# Designing a nanobody against a HicB-like antitoxin domain

Our target was a protein from Alphaproteobacteria containing a HicB-like antitoxin domain, of which this sequence may be just one part.

Target sequence: METSMATAYYPAIIERGNDGFGVTFPDLPGCTSFGTSLQDAARNAEEALDGHLNVAAEYGDSIPEPSNLDEIGHHPDVDEVARLLVRVERPGRAVRLNITLDEGLLARIDRVAKNRSGFLAEAARRALQSAGA

The site lay where a few strands met a helix and its neighboring loops. We began with a nanobody of 120 residues, with both chains numbered sequentially rather than by an antibody scheme.

Starting nanobody: QVQLQESGGGLVQAGGSLRLSCAASGSTFSINAMGWYRQAPGKEREFVAGILKNGFSDYADSVKGRFTISRDNDTVYLQMNSLKPEDTAVYYCAADTGGPVAFYGYMAYWGQGTQVTVSS

In silico complex, binder last:
């Protein structure tokens, strides 16, 4: 198994909006956050990046390597106010396990989920967050 | 339970325009994020554009300057201009009720899709 470095830095672009600041990640299309202040936007960007990578890993989706910040272009139609590198602890490798579930429950999961593993992992994550873990 | 209904797809010549719309119903209330994805045959589903309740929007690089996302309450629109054959795909509407953070590709609710075909 190749040694994986848990820490990575992804470039993020902060844009001015009407009611505050939005954050996007050029390497992660669809990973977005918003804050009413720059500090809030940056804080929410950390949550967005962490959440996106963990959900992607739980679904088995590929995770792009971060780009170099200085290679990301500037879009003239965007009111960009800042660029930053957002630190993230990359998710651990997936561990294969065997579990037993009620077949009725599993059928319900299959009707709504992209895949079983991703659904169950996200459910567990949410439950742990509710329990303060 | 949120239900999403797309409309506005069809066949159009390269360089033409289409406007997609998607209405959400059955939501208990606050739909924070709405967006559009597309999937061409044999390709992965890709993010096109997303918009938050407060109007903040984001676009895939491949559509910036050509597509405009907008929103009126729980109805989202995608104005697609200067269409190219590579824009041919099934376009899906998606929505989520989460907070100030959105993972548009991992939203909770998805529409059935509407076909957009751009001919040369």
């Amino acid at each position: 198994m190749e040694t994986s470095m848990a820490t990575a830095y992804y470039p993020a672009i902060i844009e001015r909006g009407n009611d505050g600041f939005g954050v996007t990640f050029p390497d992660l299309p669809g990973c977005t956050s918003f804050g009413t202040s720059l500090q809030d936007a940056a804080r929410n960007a950390e949550e967005a990046l962490d959440g996106h990578l963990n959900v992607a890993a739980e679904y088995g989706d590929s995770i792009p390597e971060p780009s170099n910040l200085d290679e990301i272009g500037h879009h003239p139609d965007v009111d960009e106010v800042a660029r930053l590198l957002v630190r993230v602890e990359r998710p651990g490798r997936a561990v294969r396990l065997n579990i037993t579930l009620d077949e009725g429950l599993l059928a319900r999961i299959d009707r709504v989920a992209k895949n079983r593993s991703g659904f169950l992992a996200e459910a567990a994550r949410r439950a742990l967050q509710s329990a303060g873990a | 339970q949120v239900q999403l209904q797309e409309s506005g797809g069809g066949l159009v010549q390269a360089g033409g325009s289409l406007r997609l719309s998607c209405a959400a119903s059955g939501s208990t209330f606050s739909i924070n994020a709405m967006g559009w994805y597309r999937q061409a045959p044999g390709k992965e589903r890709e993010f096109v554009a997303g918009i938050l309740k407060n109007g903040f929007s984001d676009y895939a690089d491949s559509v910036k300057g050509r597509f405009t996302i907008s929103r009126d309450n729980d109805t989202v629109y995608l104005q697609m201009n200067s269409l190219k054959p590579e824009d041919t795909a099934v376009y899906y509407c998606a929505a989520d009720t989460g907070g100030p953070v959105a993972f548009y590709g991992y939203m909770a609710y998805w529409g059935q899709g509407t076909q957009v075909t751009v001919s040369s």

All structures and binding effects here were computed, and none was measured. A script chose the changes, and each variant was compared with the parent sequence, meaning the best design up to that point.

## 1. L52K, N54Y and P100A

In the binder's CDR2, L52 and N54 both rested against target F34, which P100 in CDR3 only grazed. With all three replaced, the variant was expected to be a much weaker binder. It could not be placed reliably on the target. Charge and bulk beside a hydrophobic ring may have fitted poorly, but no single change could be blamed.

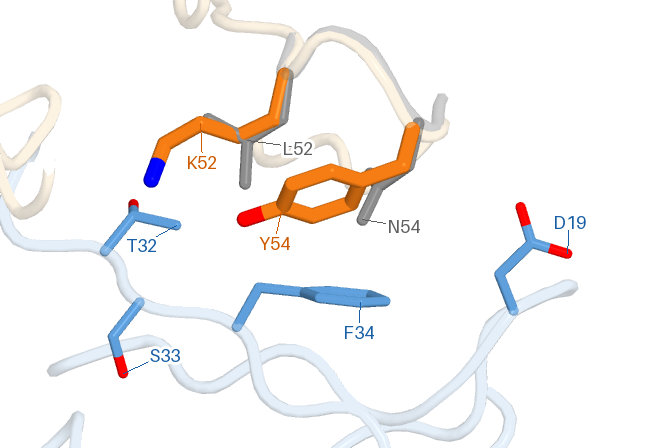
N54Y and L52K superposed near target T32, S33 and F34, with old side chains in gray, new ones in orange and target residues in blue. Only one of the repeated predictions is pictured each time, with dashes for its possible hydrogen bonds; only those that persist from model to model count as bonds in the text.

## 2. N54R, S57Y and Y104A

Binder N54 touched target F34, and S57 brushed target E15. Y104, in CDR3, lay against target G30 and T32 and shared a backbone hydrogen bond with G30. The combination was computed to be unfavorable, and no trustworthy complex emerged. Lost aromatic packing or a crowded CDR2 could each have contributed.

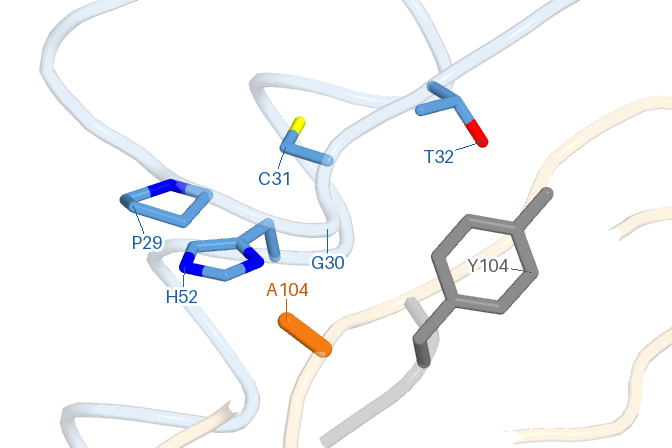
Y104A beside target G30, C31 and T32.

## 3. F103M

The ring of binder F103, in CDR3, sat on A48 and G51 of the target helix. Methionine there was expected to give a weaker binder. With the binding geometry uncertain, we could only infer that a flexible chain replaced a flat ring poorly.

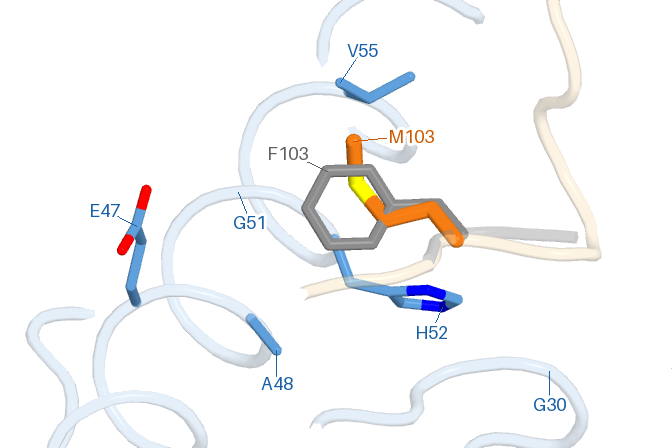
F103M near target A48, G51 and H52.

## 4. Y106D

Binder Y106, also in CDR3, touched target H52, V55, A56, Y59 and D61, and hydrogen-bonded to D61. This change was computed to be highly unfavorable, leaving no convincing pose. Aspartate probably gave up the ring's broad packing while bringing a negative charge toward an acidic residue.

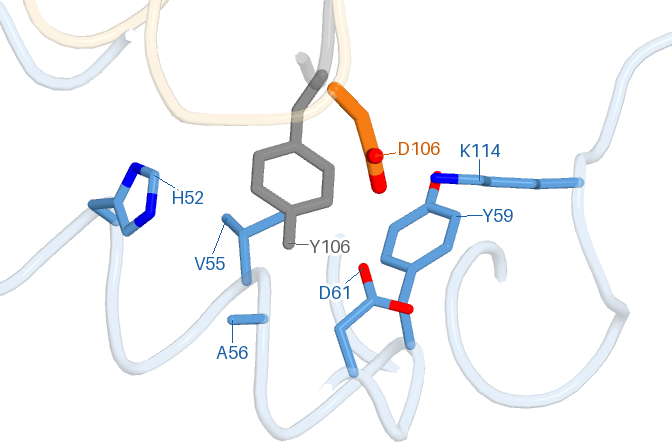
Y106D superposed near target H52, V55, Y59 and D61.

## 5. N54V

Here the binder's polar N54, lying against target F34, was changed on its own. The result was expected to be a stronger binder and became the parent sequence. Valine kept the same partner, and its compact, nonpolar side chain likely suited the phenyl ring better than an amide did.

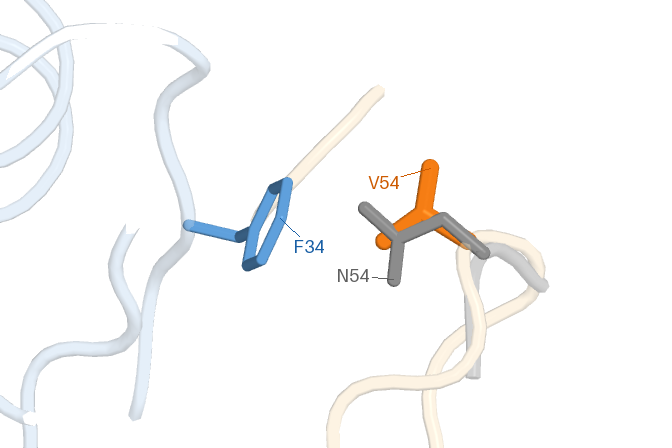
N54V beside target F34, with the old binder superposed on the new pose.

## 6. F29S, V54N and G105L

Binder F29, in CDR1, had no lasting contact with the target. V54 leaned on target F34, and G105 in CDR3 made a backbone hydrogen bond to target G30. Together, the changes were computed to be very unfavorable, and the variant found no dependable position. Undoing the valine presumably cost something, though leucine at a close backbone contact or the loss of F29 may also have mattered.

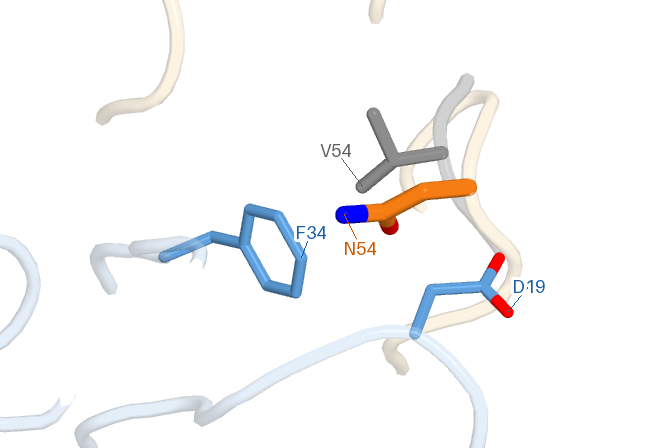
V54N near target D19 and F34.

## 7. A102V, Y104T and A108D

In the current parent sequence, CDR3 sat differently than at the start. Binder A102 touched target S33, while Y104 now lay on target A48, G51 and H52, with a backbone-mediated hydrogen bond to H52. Binder A108 had no steady partner.

This trio was computed to be favorable, and all three changes were carried forward. V102 reached target N44, E47 and A48, and T104 kept G51, H52 and the hydrogen bond. D108 made no stable contact in this model. Elsewhere, binder D58 gained packing on target T32, while Y106 lost its packing on target D61. A larger side chain at 102 and a smaller one at 104 may have fitted the helix better, but their effects were not separated.

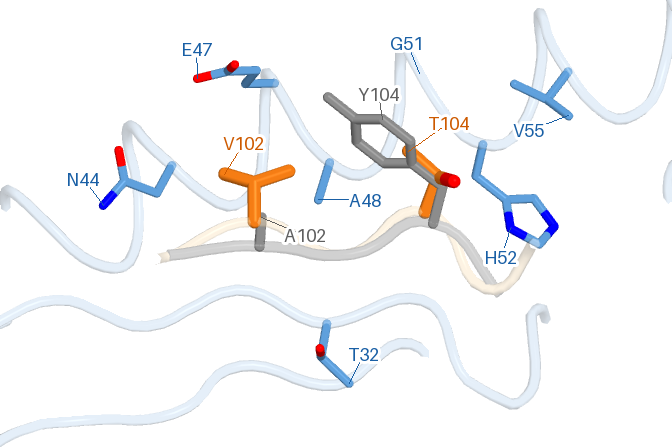
Y104T and A102V along target N44, E47, A48, G51 and H52.

## 8. S57A

By now, binder S57 in CDR2 made no persistent contact with the target. Alanine was computed to be about neutral, so serine stayed. The new residue also stood clear of the target, suggesting that the hydroxyl contributed little.

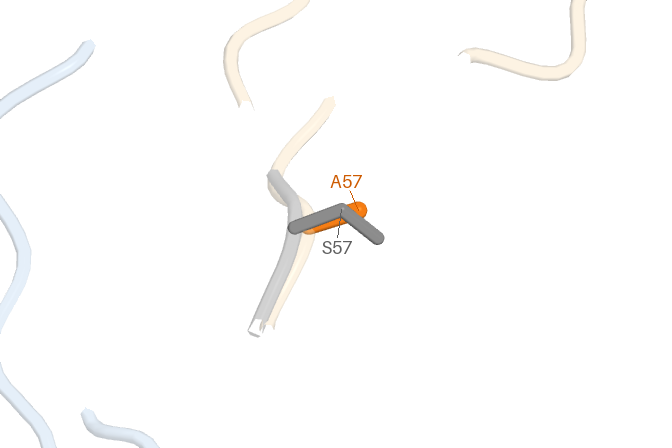
S57A, with no target residue near enough to be drawn.

## 9. G105P

Binder G105 lightly touched target G30, C31 and H52. With proline in its place, we had a variant expected to be a far weaker binder.

P105 only skimmed H52, and the surrounding contacts shifted. Binder V101 lost a backbone hydrogen bond to target F34, V102 left target N44, and D58 left target T32. In exchange, binder V102 bonded to the backbone of target T32, L52 packed on target F34, and Y106 on target D61. Proline restricts the backbone and has no amide hydrogen, so the loop may have needed a shape that glycine allowed.

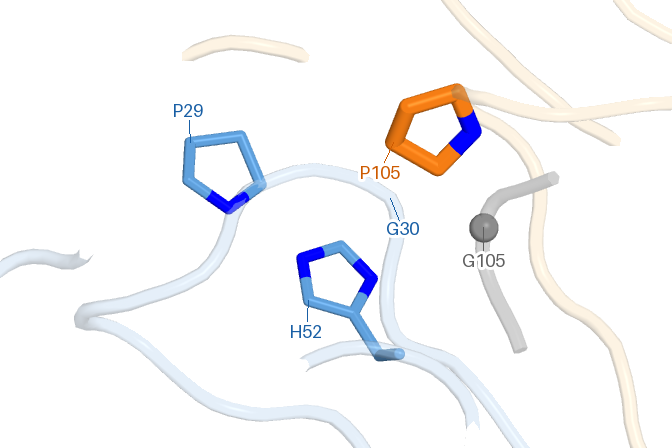
G105P near target P29, G30 and H52, with the old binder superposed on the new pose.

## 10. A33V

Binder A33, in CDR1, had no regular contact with the target. The valine variant was expected to be a stronger binder, and it took over as the parent sequence. V33 made no steady contact either, and the only addition was binder D58 approaching the like charge of target E15. The contacts did not explain the gain, although valine might have supported the neighboring loops.

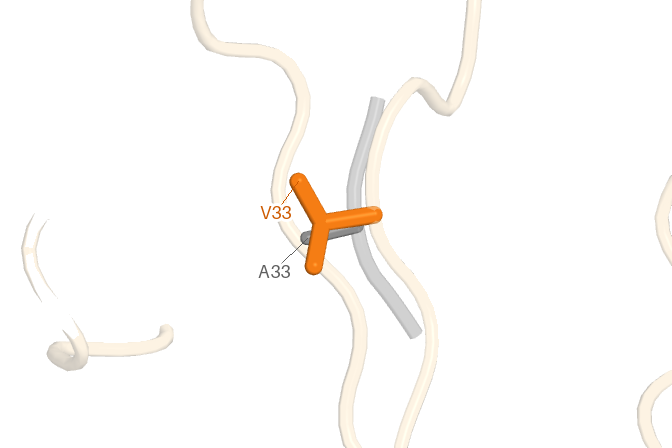
A33V, with no target residue within drawing range.

## 11. D58T

Binder D58, in CDR2, packed against target T24 and T32, close to the negative charge of target E15. Threonine was expected to bind about equally well and was not adopted. It kept only the T24 contact, so relief from repulsion may have been offset by lost packing.

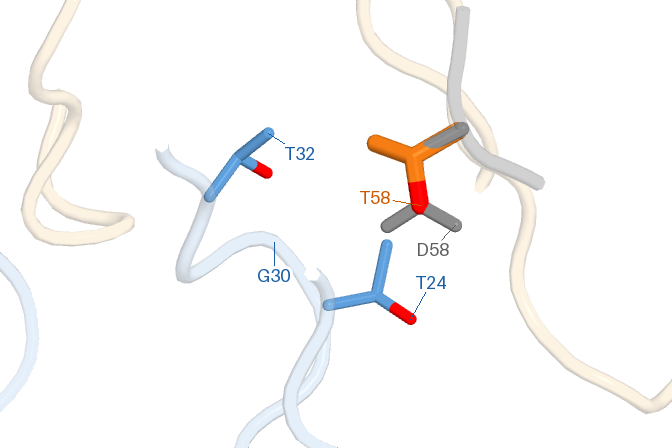
D58T near target T24, G30 and T32.

## 12. F103T

In this parent sequence, binder F103 rested on target G30 and shared a backbone hydrogen bond with target T32. The computed effect of threonine was strongly unfavorable. The hydrogen bond survived, but packing moved from G30 to T32, and binder D108 gained packing on target K114. Glycine leaves the target backbone exposed, and a small polar side chain probably could not cover it as a ring did.

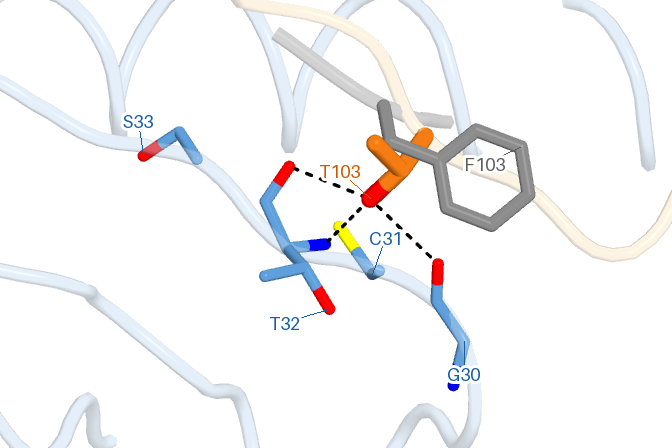
F103T beside target G30, C31, T32 and S33.

## 13. T104S, Y106E and D108I

Binder T104 touched target G51 and H52, with its hydrogen bond to H52. Y106 covered target H52, V55, A56 and Y59 and hydrogen-bonded to D61, while D108 by now formed a salt bridge with target K114. Changing all three gave what was expected to be a much weaker binder, with no credible placement. An acid at 106 echoed Y106D, but losing the salt bridge or threonine's methyl group could have added to the cost.

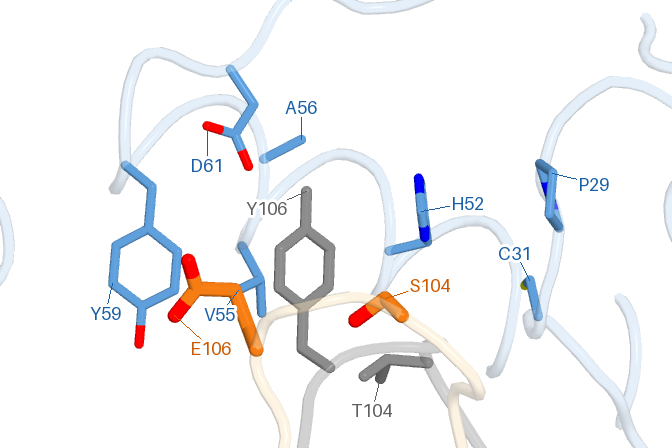
Y106E and T104S superposed near target H52, V55, Y59 and D61.

## 14. G105D

Binder G105 still lay in glancing contact with target G30, C31 and H52. Aspartate was computed to be markedly unfavorable, and the model settled on no reliable complex. Taken with proline, and less directly leucine, this suggested a turn that needed glycine's small size or backbone freedom.

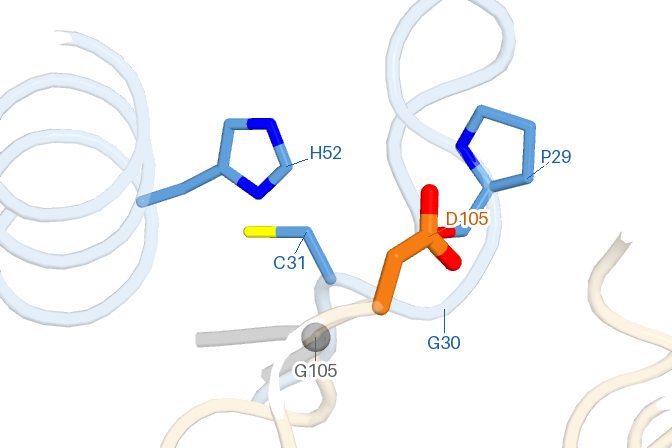
G105D superposed near target P29, G30, C31 and H52.

## 15. F103L

This change replaced the binder's ring on target G30, at the residue whose backbone bonded to target T32. The leucine variant was expected to be a considerably weaker binder.

Yet L103 kept the hydrogen bond and touched both G30 and T32. Binder D58 even gained a hydrogen bond to target T32, and binder G105 a backbone bond to target G30. These contacts did not account for the loss. Since methionine and threonine had also fared worse, the ring's shape seemed to matter beyond hydrophobicity alone.

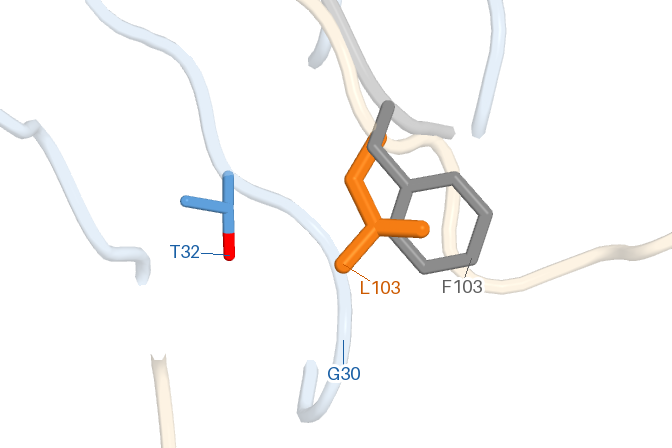
F103L beside target G30 and T32.

## The resulting design

The best design came from variant 10 and carried A33V, N54V, A102V, Y104T and A108D. It was expected to be a far stronger binder than the starting nanobody, and its interface was predicted with confidence.

Final nanobody: QVQLQESGGGLVQAGGSLRLSCAASGSTFSINVMGWYRQAPGKEREFVAGILKVGFSDYADSVKGRFTISRDNDTVYLQMNSLKPEDTAVYYCAADTGGPVVFTGYMDYWGQGTQVTVSS

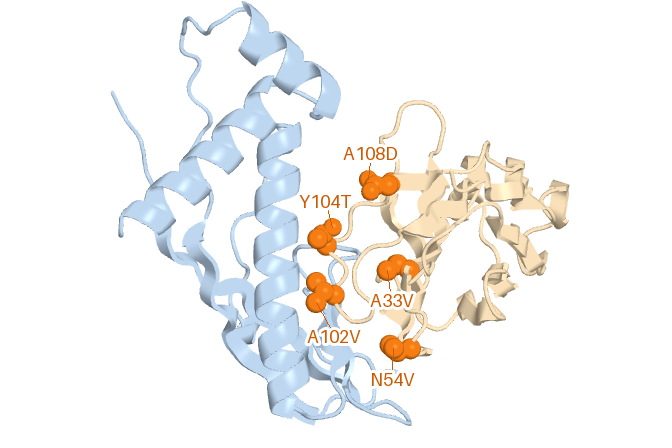
The whole final complex, with the target in pale blue, the binder in pale orange and side chains differing from the start as orange spheres.

## What the target wanted from a binder

The predictions favored a CDR3 that bridged strand and helix. Binder V101 and F103 made backbone hydrogen bonds to target F34 and T32, while V102 and T104, introduced together, fitted along the helix. The clearest preferences were phenylalanine at 103 over target G30, glycine at 105, and tyrosine at 106, packing on the helix and bonding to target D61.

In CDR2, the models favored a small hydrophobic residue at 54 against target F34. Valine at binder position 33 helped without steady contact. Binder F56 spread across the target strands, and framework F47 and K64 met target loops, but none of these was varied. The salt bridge from binder D108 to target K114 was never tested alone, and positions 57 and 58 each tolerated a modest substitution.

Above all, the predictions argued against removing the ring at binder position 103, replacing the glycine at 105, or putting an acid at 106.